Engineer: The target is the HTH-type transcriptional regulator MgrA from Bacillota.

Target sequence: MNDVSALFEIFPICQKFLLNTIDIPSMDLTKTQILILFALSGGRSLNMSQLSSYLASSKEQATRAVSPLVKDEYVTRFRSDENRKMVYVKLTEKGNQLILQEKALVKEYLSKRFESLSKEDQKLFHQSLSNILTILKKME

Starting minibinder sequence: SEEEEEELEEEAEEEEEGGDPMDLFFFALLRFQRNYHKMKALYEELQQNPDDPDLKKELKKLIKAGFKVFIEKFLNFHEEILNN

Predicted complex (target, then binder):
Amino acid sequence: MNDVSALFEIFPICQKFLLNTIDIPSMDLTKTQILILFALSGGRSLNMSQLSSYLASSKEQATRAVSPLVKDEYVTRFRSDENRKMVYVKLTEKGNQLILQEKALVKEYLSKRFESLSKEDQKLFHQSLSNILTILKKME
Amino acid sequence: SEEEEEELEEEAEEEEEGGDPMDLFFFALLRFQRNYHKMKALYEELQQNPDDPDLKKELKKLIKAGFKVFIEKFLNFHEEILNN
């Protein structure tokens, strides 16, 4: 189990790097609200328990973050036919348009930072990810 | 863990393989974030109870379901968007 300690060092570094890219203040949204939009992007629907779990927040905090997004018509609430007791959230078309703008900014920022690396380091990064995946597949 | 088999039930997640790589990567990051704190707590508990087979089994399961998926989506994101 000592070999898993590197995982607990690497993930926070990756998380900080990537989540800092979404903290681009261009749309008068909080970081939590941007994360909600990303969580719902791609046509995903989540109930409030799932959303709060992914955000590492309380259901109360998630509800408070979602309410302005519903009021501004970026997000809508609904009940699924399978479980009418559960309230789900998903992006509206307006919300999809909003997240498209944010995704473009994130993509541009990440591309520029990655391009600043040497070609050798870019190749090394890709190979490192591939090697990690190969080893994880063998842990079965 | 019986409470959070959702992340280990990959059938609900497989419909996302055909989506935008950025969407898949960021969602995988959020899912791994949820599992990260569970994995860290289990790892710390295992340091105090190193012979507990249930802790070892649960930690391995979370690493494979969370970390493996995150790396897969990161590689795909890198190949499709950043490595052009």

Analyst: Every structure here is computed, and every verdict on binding is a prediction from a modeled interface, not a measurement.

Engineer: The first variant is p.Met39Ile, where the binder's methionine rests on target Phe8. What happens?

Analyst: It is predicted to be neutral, so the starting design remains the parent. Isoleucine keeps the Phe8 contact, suggesting that either hydrophobic shape will serve.

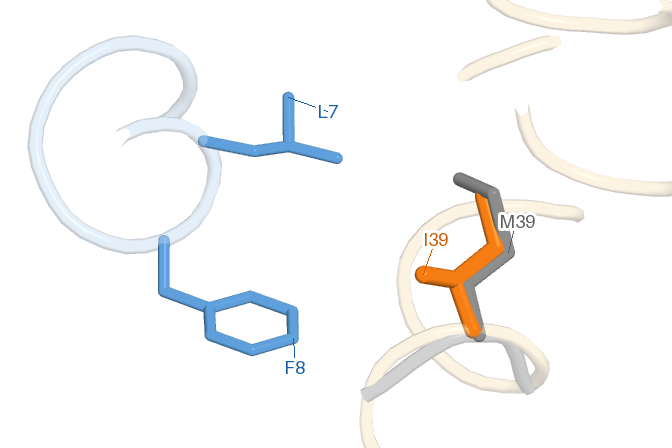
The p.Met39Ile swap near target Leu7 and Phe8, with the old side chain gray, the new one orange and target residues blue. These views use one predicted model apiece and draw its polar contacts as dashes; the description keeps to bonds found in a majority of the models.

Engineer: What about p.Leu30Pro? That leucine, in the binder's second helix, meets target Ala39.

Analyst: It is predicted to diminish binding. Proline touches target Tyr54 instead, while binder Gln33 loses its hydrogen bond to the Tyr54 backbone. Lacking an amide hydrogen, proline probably distorts the helix and displaces its neighbors.

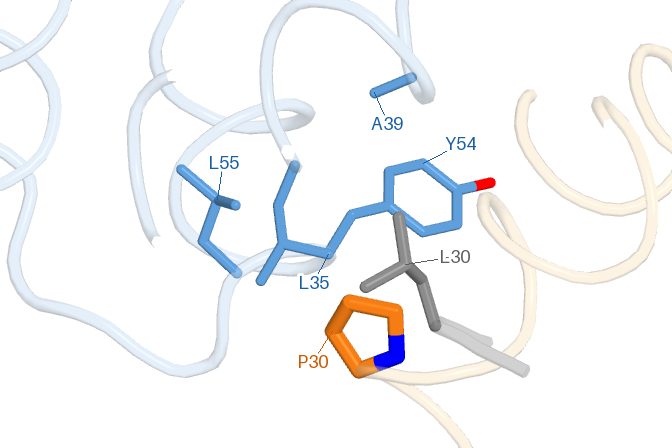
The p.Leu30Pro swap with target Leu35, Ala39, Tyr54 and Leu55.

Engineer: In the third helix, p.His78Tyr replaces a histidine lying against target Phe114, Phe125 and His126.

Analyst: This scores above the parent and takes its place. Tyrosine keeps those contacts and adds a hydrogen bond to the backbone of target Gln122. Its longer ring likely suits the aromatic pocket while bringing a hydroxyl within reach of a partner.

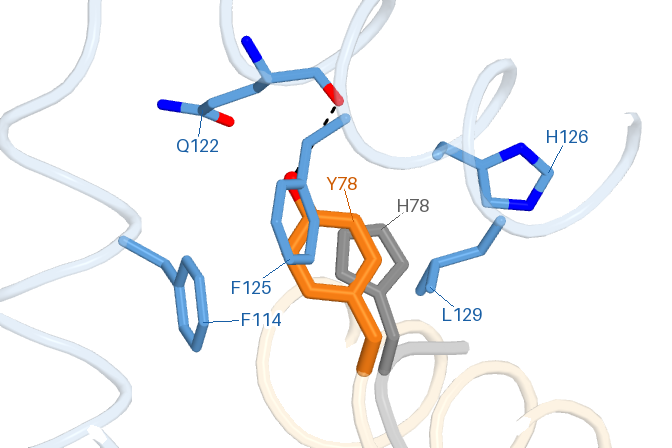
The p.His78Tyr swap with target Phe114, Gln122, Phe125, His126 and Leu129.

Engineer: Suppose p.Glu3Met, p.Leu29Gln and p.Leu75Tyr come together. Glu3 has no steady target contact, Leu29 touches target Phe11, and Leu75 touches target His126 and Leu129.

Analyst: That is a large predicted loss. Met3 stays off the interface, Tyr75 additionally reaches target Ser130 and Leu133, and Gln29 only grazes the patch around Phe11. A polar amide may suit that greasy surface poorly, though no swap is isolated.

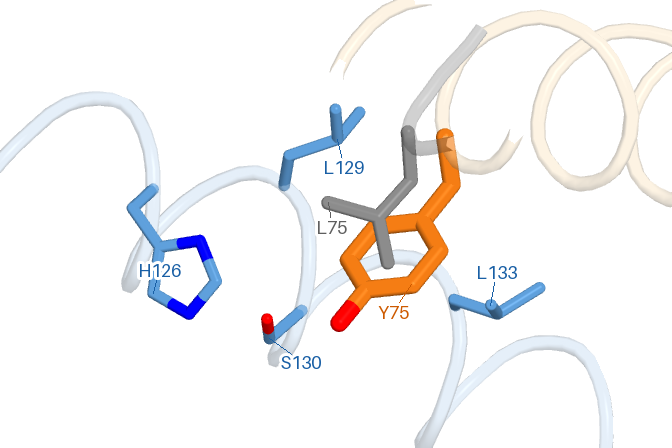
The p.Leu75Tyr swap with target His126, Leu129, Ser130 and Leu133.

Engineer: How does p.Phe32Leu fare? The phenylalanine also leans on target Phe11.

Analyst: It is predicted to boost binding and is carried forward. Leucine still meets Phe11, while binder Leu30, Leu59 and Phe67 pick up target Tyr54, Met1 and Phe8, respectively, and Phe67 leaves target Leu136. The smaller side chain may let the helices settle more comfortably.

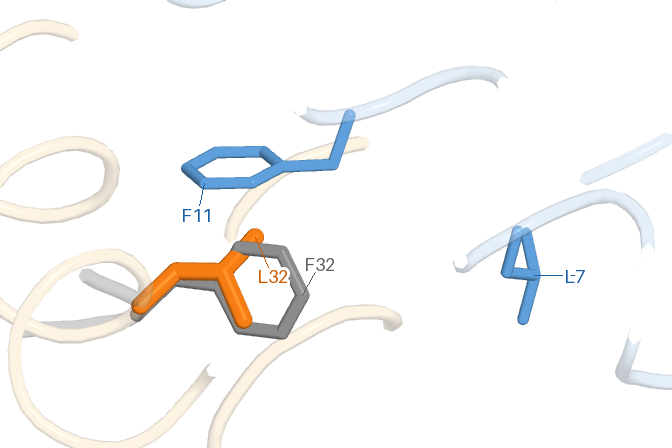
The p.Phe32Leu swap with target Leu7 and Phe11.

Engineer: Then comes p.Phe27Trp, enlarging a ring that touches target Arg44 and Tyr54.

Analyst: It scores level with the parent, which stays. Tryptophan also reaches target Ala39 and Leu46, so there seems to be room, but extra contact need not bring a predicted gain.

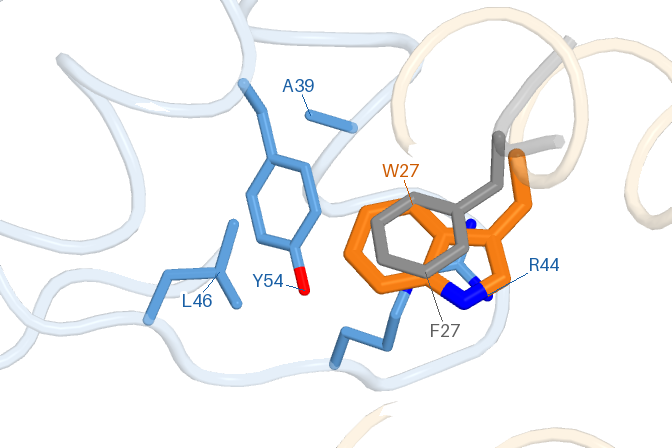
The p.Phe27Trp swap with target Ala39, Arg44, Leu46 and Tyr54.

Engineer: And p.Lys64Arg, where the lysine lies against target Glu140?

Analyst: The predicted effect is neutral. Arginine preserves the positive charge but only brushes Glu140. This contact at the target's tail probably contributes little.

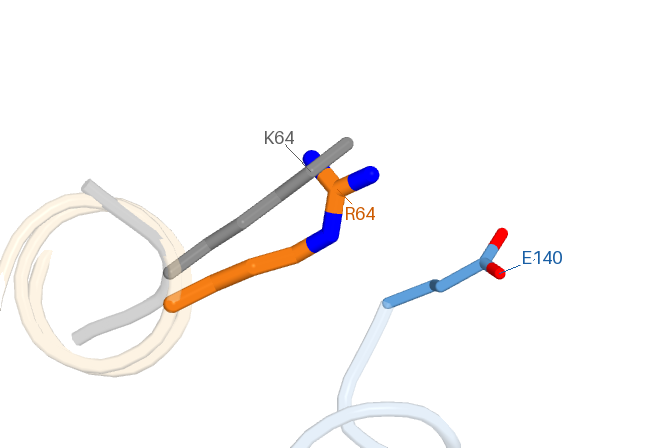
The p.Lys64Arg swap with target Glu140.

Engineer: What does p.Leu29Phe do? In this parent, the leucine contacts target Phe11 and Leu18.

Analyst: Predicted binding is about unchanged, and the swap is not kept. Phenylalanine holds those contacts and adds target Gln15. The patch appears to accept either hydrophobic residue.

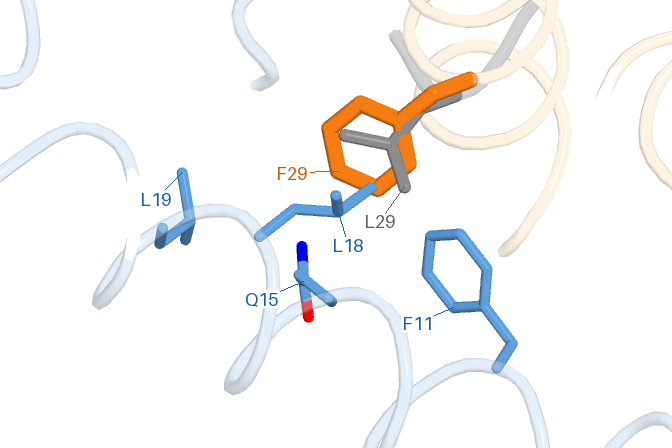
The p.Leu29Phe swap with target Phe11, Gln15, Leu18 and Leu19.

Engineer: Consider p.Met22Tyr, p.Phe70Tyr and p.Glu79Ser. Met22 nestles among target Phe38, Lys103, Val106 and Lys107, Phe70 meets target Phe11, and Glu79 hydrogen-bonds to target His126.

Analyst: Together they are predicted to destabilize the complex substantially. Tyr22 keeps the methionine's partners, but Tyr70 only skims target Cys14 and Leu18, and Ser79 loses the hydrogen bond. Binder Glu80 also loses its salt bridge to Lys107. Serine is probably too short, and the new hydroxyls may be awkward to bury, but their shares cannot be separated.

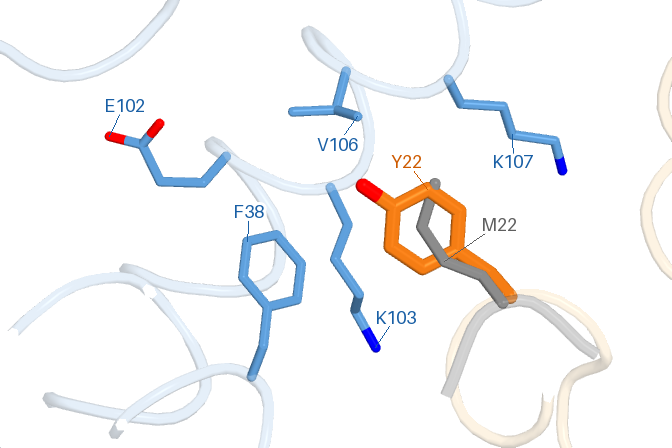
The p.Met22Tyr swap with target Phe38, Glu102, Lys103, Val106 and Lys107.

Engineer: In the first helix, p.Glu16Arg reverses a charge that forms a salt bridge with target Arg44.

Analyst: It is predicted to be neutral. Arg16 sits beside the like-charged Arg44, but binder Glu13 takes over the salt bridge. A neighboring acid may thus compensate for the reversal.

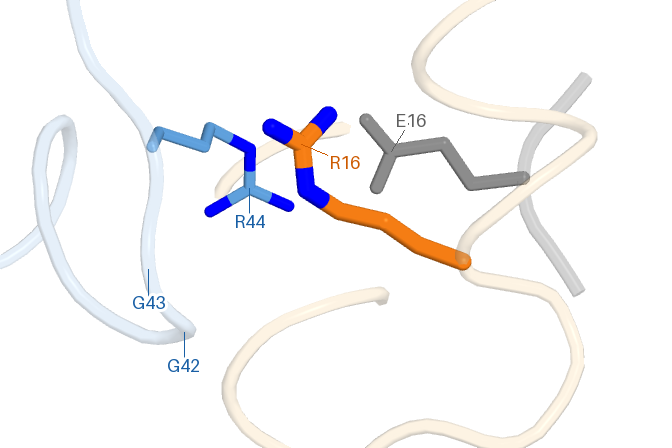
The p.Glu16Arg swap with target Gly42, Gly43 and Arg44.

Engineer: What about p.Phe70Leu alone, at that ring touching target Phe11?

Analyst: It scores below the parent. Leucine makes no steady target contact, and binder Ile71 loses target Leu133. Phenylalanine's reach seems to matter here, even though leucine is also hydrophobic.

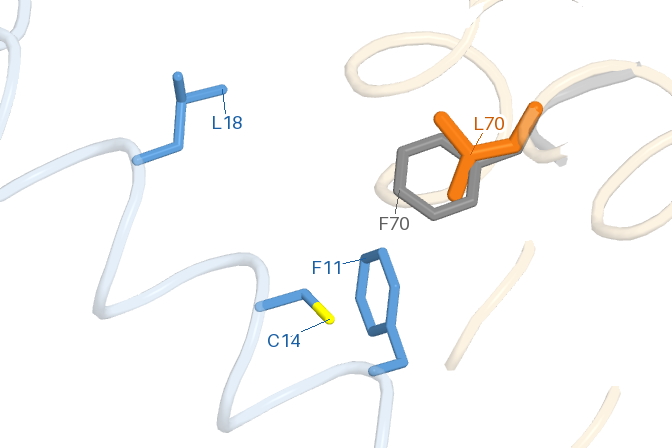
The p.Phe70Leu swap with target Phe11, Cys14 and Leu18.

Engineer: A helical turn along, p.Phe74His changes a ring contacting target Phe114, Phe125 and Leu129.

Analyst: This is predicted to be deleterious. Histidine retains only Leu129. Its smaller, more polar ring likely fills this hydrophobic pocket less well.

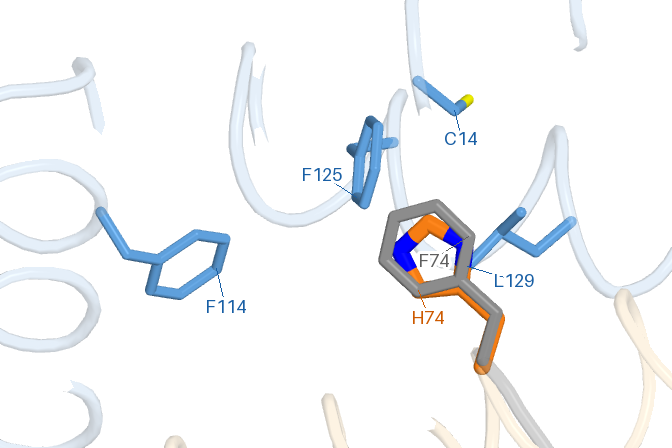
The p.Phe74His swap with target Cys14, Phe114, Phe125 and Leu129.

Engineer: How about p.Leu29Pro, again at the leucine against target Phe11 and Leu18?

Analyst: It scores far below the parent. Proline hardly reaches either residue, binder Leu30 loses target Ala39, and binder Arg31 and Gln33 lose their hold on target Tyr54. That spread suggests a disturbed helix on top of lost hydrophobic bulk.

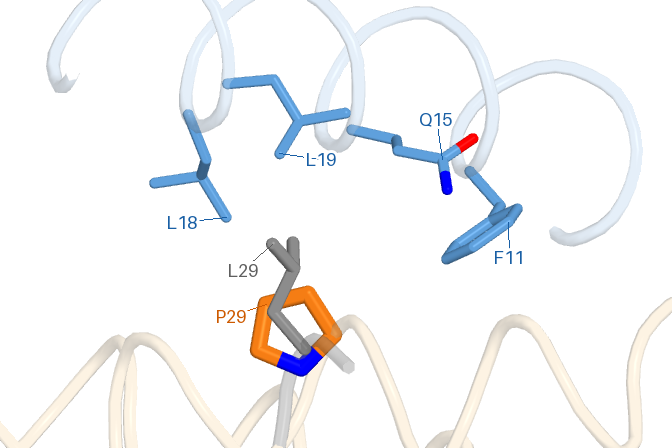
The p.Leu29Pro swap with target Phe11, Gln15, Leu18 and Leu19.

Engineer: Take p.Phe27Arg, p.Arg31Phe and p.Ile71Phe together. Phe27 touches target Arg44 and Tyr54, Arg31 also touches Tyr54, and Ile71 meets target Leu129, Ile132 and Leu133.

Analyst: The set is predicted to be neutral. Arg27 hydrogen-bonds to the backbone of target Ser41 but lies near positive Arg44. Phe31 has no steady contact, and Phe71 trades Leu133 for target Leu7. Gains and losses may cancel, or these sites may simply be tolerant.

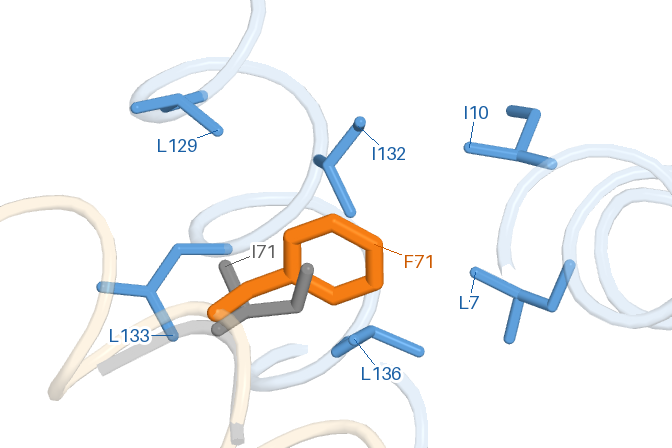
The p.Ile71Phe swap with target Leu7, Ile10, Leu129, Ile132, Leu133 and Leu136.

Engineer: Now p.Leu29Phe joins p.Gln47Lys and p.Leu82Glu. Leu29 rests on target Phe11 and Leu18, Gln47 grazes target Met1 and Asn2, and Leu82 touches target Gln122.

Analyst: This also scores about even with the parent. Phe29 adds target Gln15 and Leu19, Lys47 makes no steady contact, and Glu82 only brushes Gln122 and target His126. The new charges probably sit far enough toward the rim to stay in water.

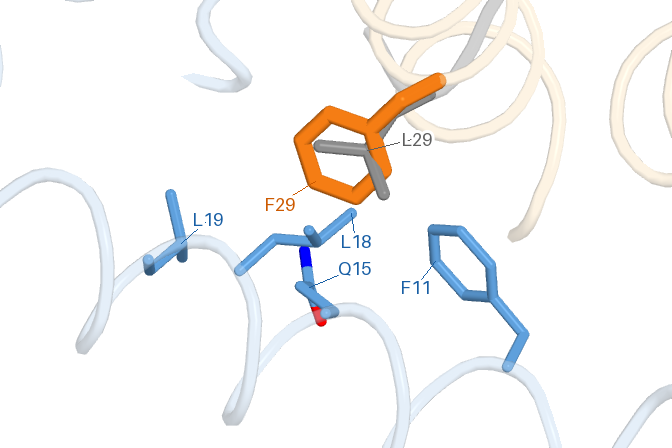
The p.Leu29Phe swap with target Phe11, Gln15, Leu18 and Leu19.

Engineer: What of p.Arg31Glu, p.Tyr43Lys and p.Phe74Tyr? Arg31 contacts target Tyr54, Tyr43 covers target Met1, Val4, Ser5 and Phe8, and Phe74 meets target Phe114, Phe125 and Leu129.

Analyst: They are predicted to diminish binding sharply. Glu31 gains a hydrogen bond to Tyr54, but Lys43 retains only Phe8, and Tyr74 loses Phe114. Reduced hydrophobic coverage at those sites is a plausible cause, though neither swap appears alone.

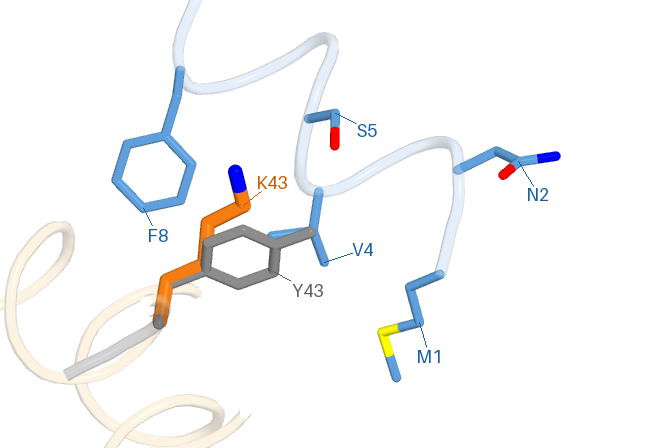
The p.Tyr43Lys swap with target Met1, Asn2, Val4, Ser5 and Phe8.

Engineer: Another variant combines p.Phe27Leu, p.Leu29Phe and p.Ile81Leu. Phe27 touches target Arg44 and Tyr54, Leu29 target Phe11 and Leu18, and Ile81 target Lys107, Leu110 and Phe114.

Analyst: The combination is predicted to be beneficial and becomes the parent. The old partners remain, Phe29 adds target Gln15, and the Leu81 backbone hydrogen-bonds to target Ser111. Binder Glu14 gains a salt bridge to Arg44, and binder Arg31 a hydrogen bond to Tyr54, despite nearing Arg44's like charge. Since p.Leu29Phe alone is neutral, the predicted gain probably involves the other swaps, but neither can take sole credit.

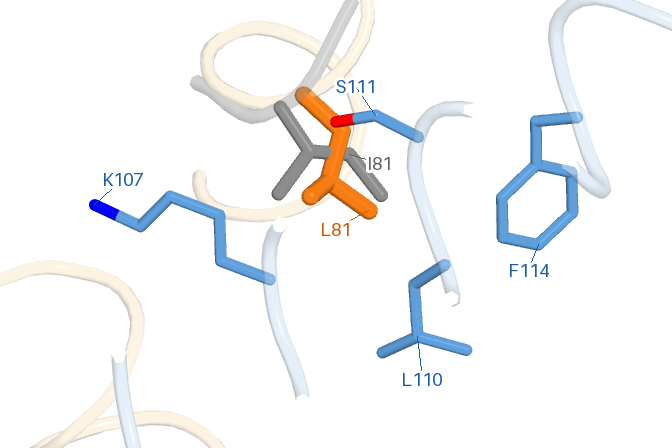
The p.Ile81Leu swap with target Lys107, Leu110, Ser111 and Phe114.

Engineer: What happens with p.Lys40Gly, p.Tyr43Val and p.Leu81Gln? Lys40 meets target Phe8, Tyr43 covers target Val4, Ser5 and Phe8, and Leu81 has the contacts you just described.

Analyst: The predicted loss is large. Gly40 scarcely touches Phe8, Val43 keeps only Phe8, and Gln81 keeps only target Lys107. Hydrophobic contact shrinks at both ends of the interface, and glycine may loosen the helix, so several causes are possible.

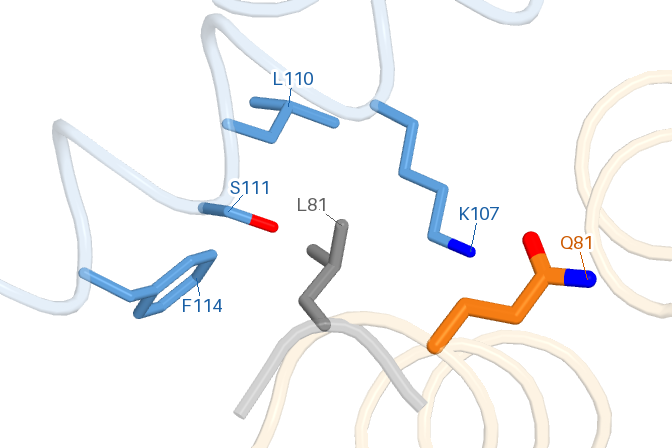
The p.Leu81Gln swap with target Lys107, Leu110, Ser111 and Phe114.

Engineer: And p.Lys56Arg, p.Leu59Met and p.Glu72Asp? Lys56 grazes target Met1, Leu59 rests on it, and Glu72 touches target Leu133.

Analyst: These are predicted to be neutral, leaving the parent unchanged. Arg56 and Asp72 behave like their predecessors, Met59 adds target Phe8, and binder Lys68 gains a salt bridge to target Glu140. Each swap preserves its chemical class, which likely explains the tolerance.

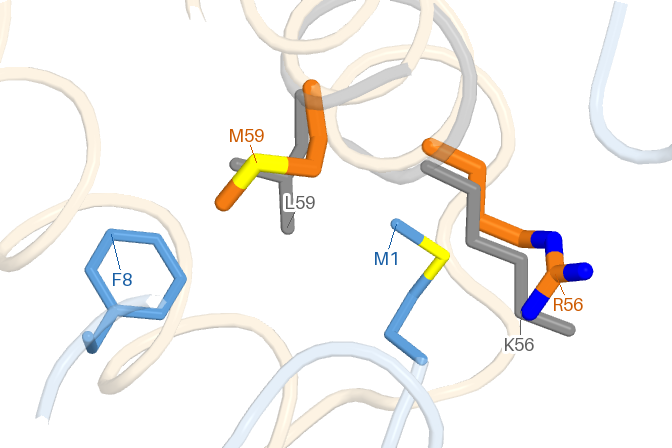
The p.Leu59Met and p.Lys56Arg swaps with target Met1 and Phe8.

Engineer: Which design is best overall?

Analyst: The current parent, carrying p.Phe27Leu, p.Leu29Phe, p.Phe32Leu, p.His78Tyr and p.Ile81Leu. It scores far above the start, and its predicted interface is confident.

Final sequence: SEEEEEELEEEAEEEEEGGDPMDLFFLAFLRLQRNYHKMKALYEELQQNPDDPDLKKELKKLIKAGFKVFIEKFLNFYEELLNN

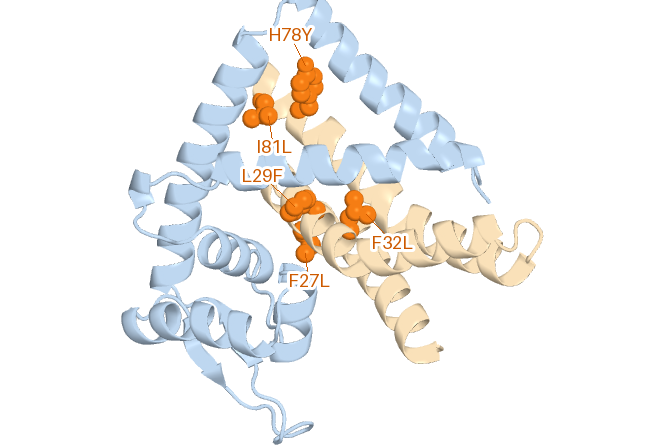
The whole final complex, with the target pale blue, the binder pale orange and side chains that differ from the start as orange spheres.

Engineer: So what does this target want from a binder?

Analyst: The predictions favor a broad hydrophobic face on the binder's second and third helices. Against target Phe11 and its neighbors, they favor leucine or phenylalanine at binder position 29, leucine at 32 and phenylalanine at 70. Near target Phe114, Phe125 and Leu129, they favor binder Phe74 and Tyr78, whose hydroxyl can reach the target backbone. Binder Tyr43 over target Phe8 and a hydrophobic residue at 81 against target Leu110 also look valuable, though that evidence comes from combined swaps.

Binder positions 16, 27, 39 and 64 appear more forgiving, and added contacts alone guarantee nothing. The predictions argue against proline at 29 or 30, and against shrinking the rings at 70 and 74 or putting polar groups into those hydrophobic patches.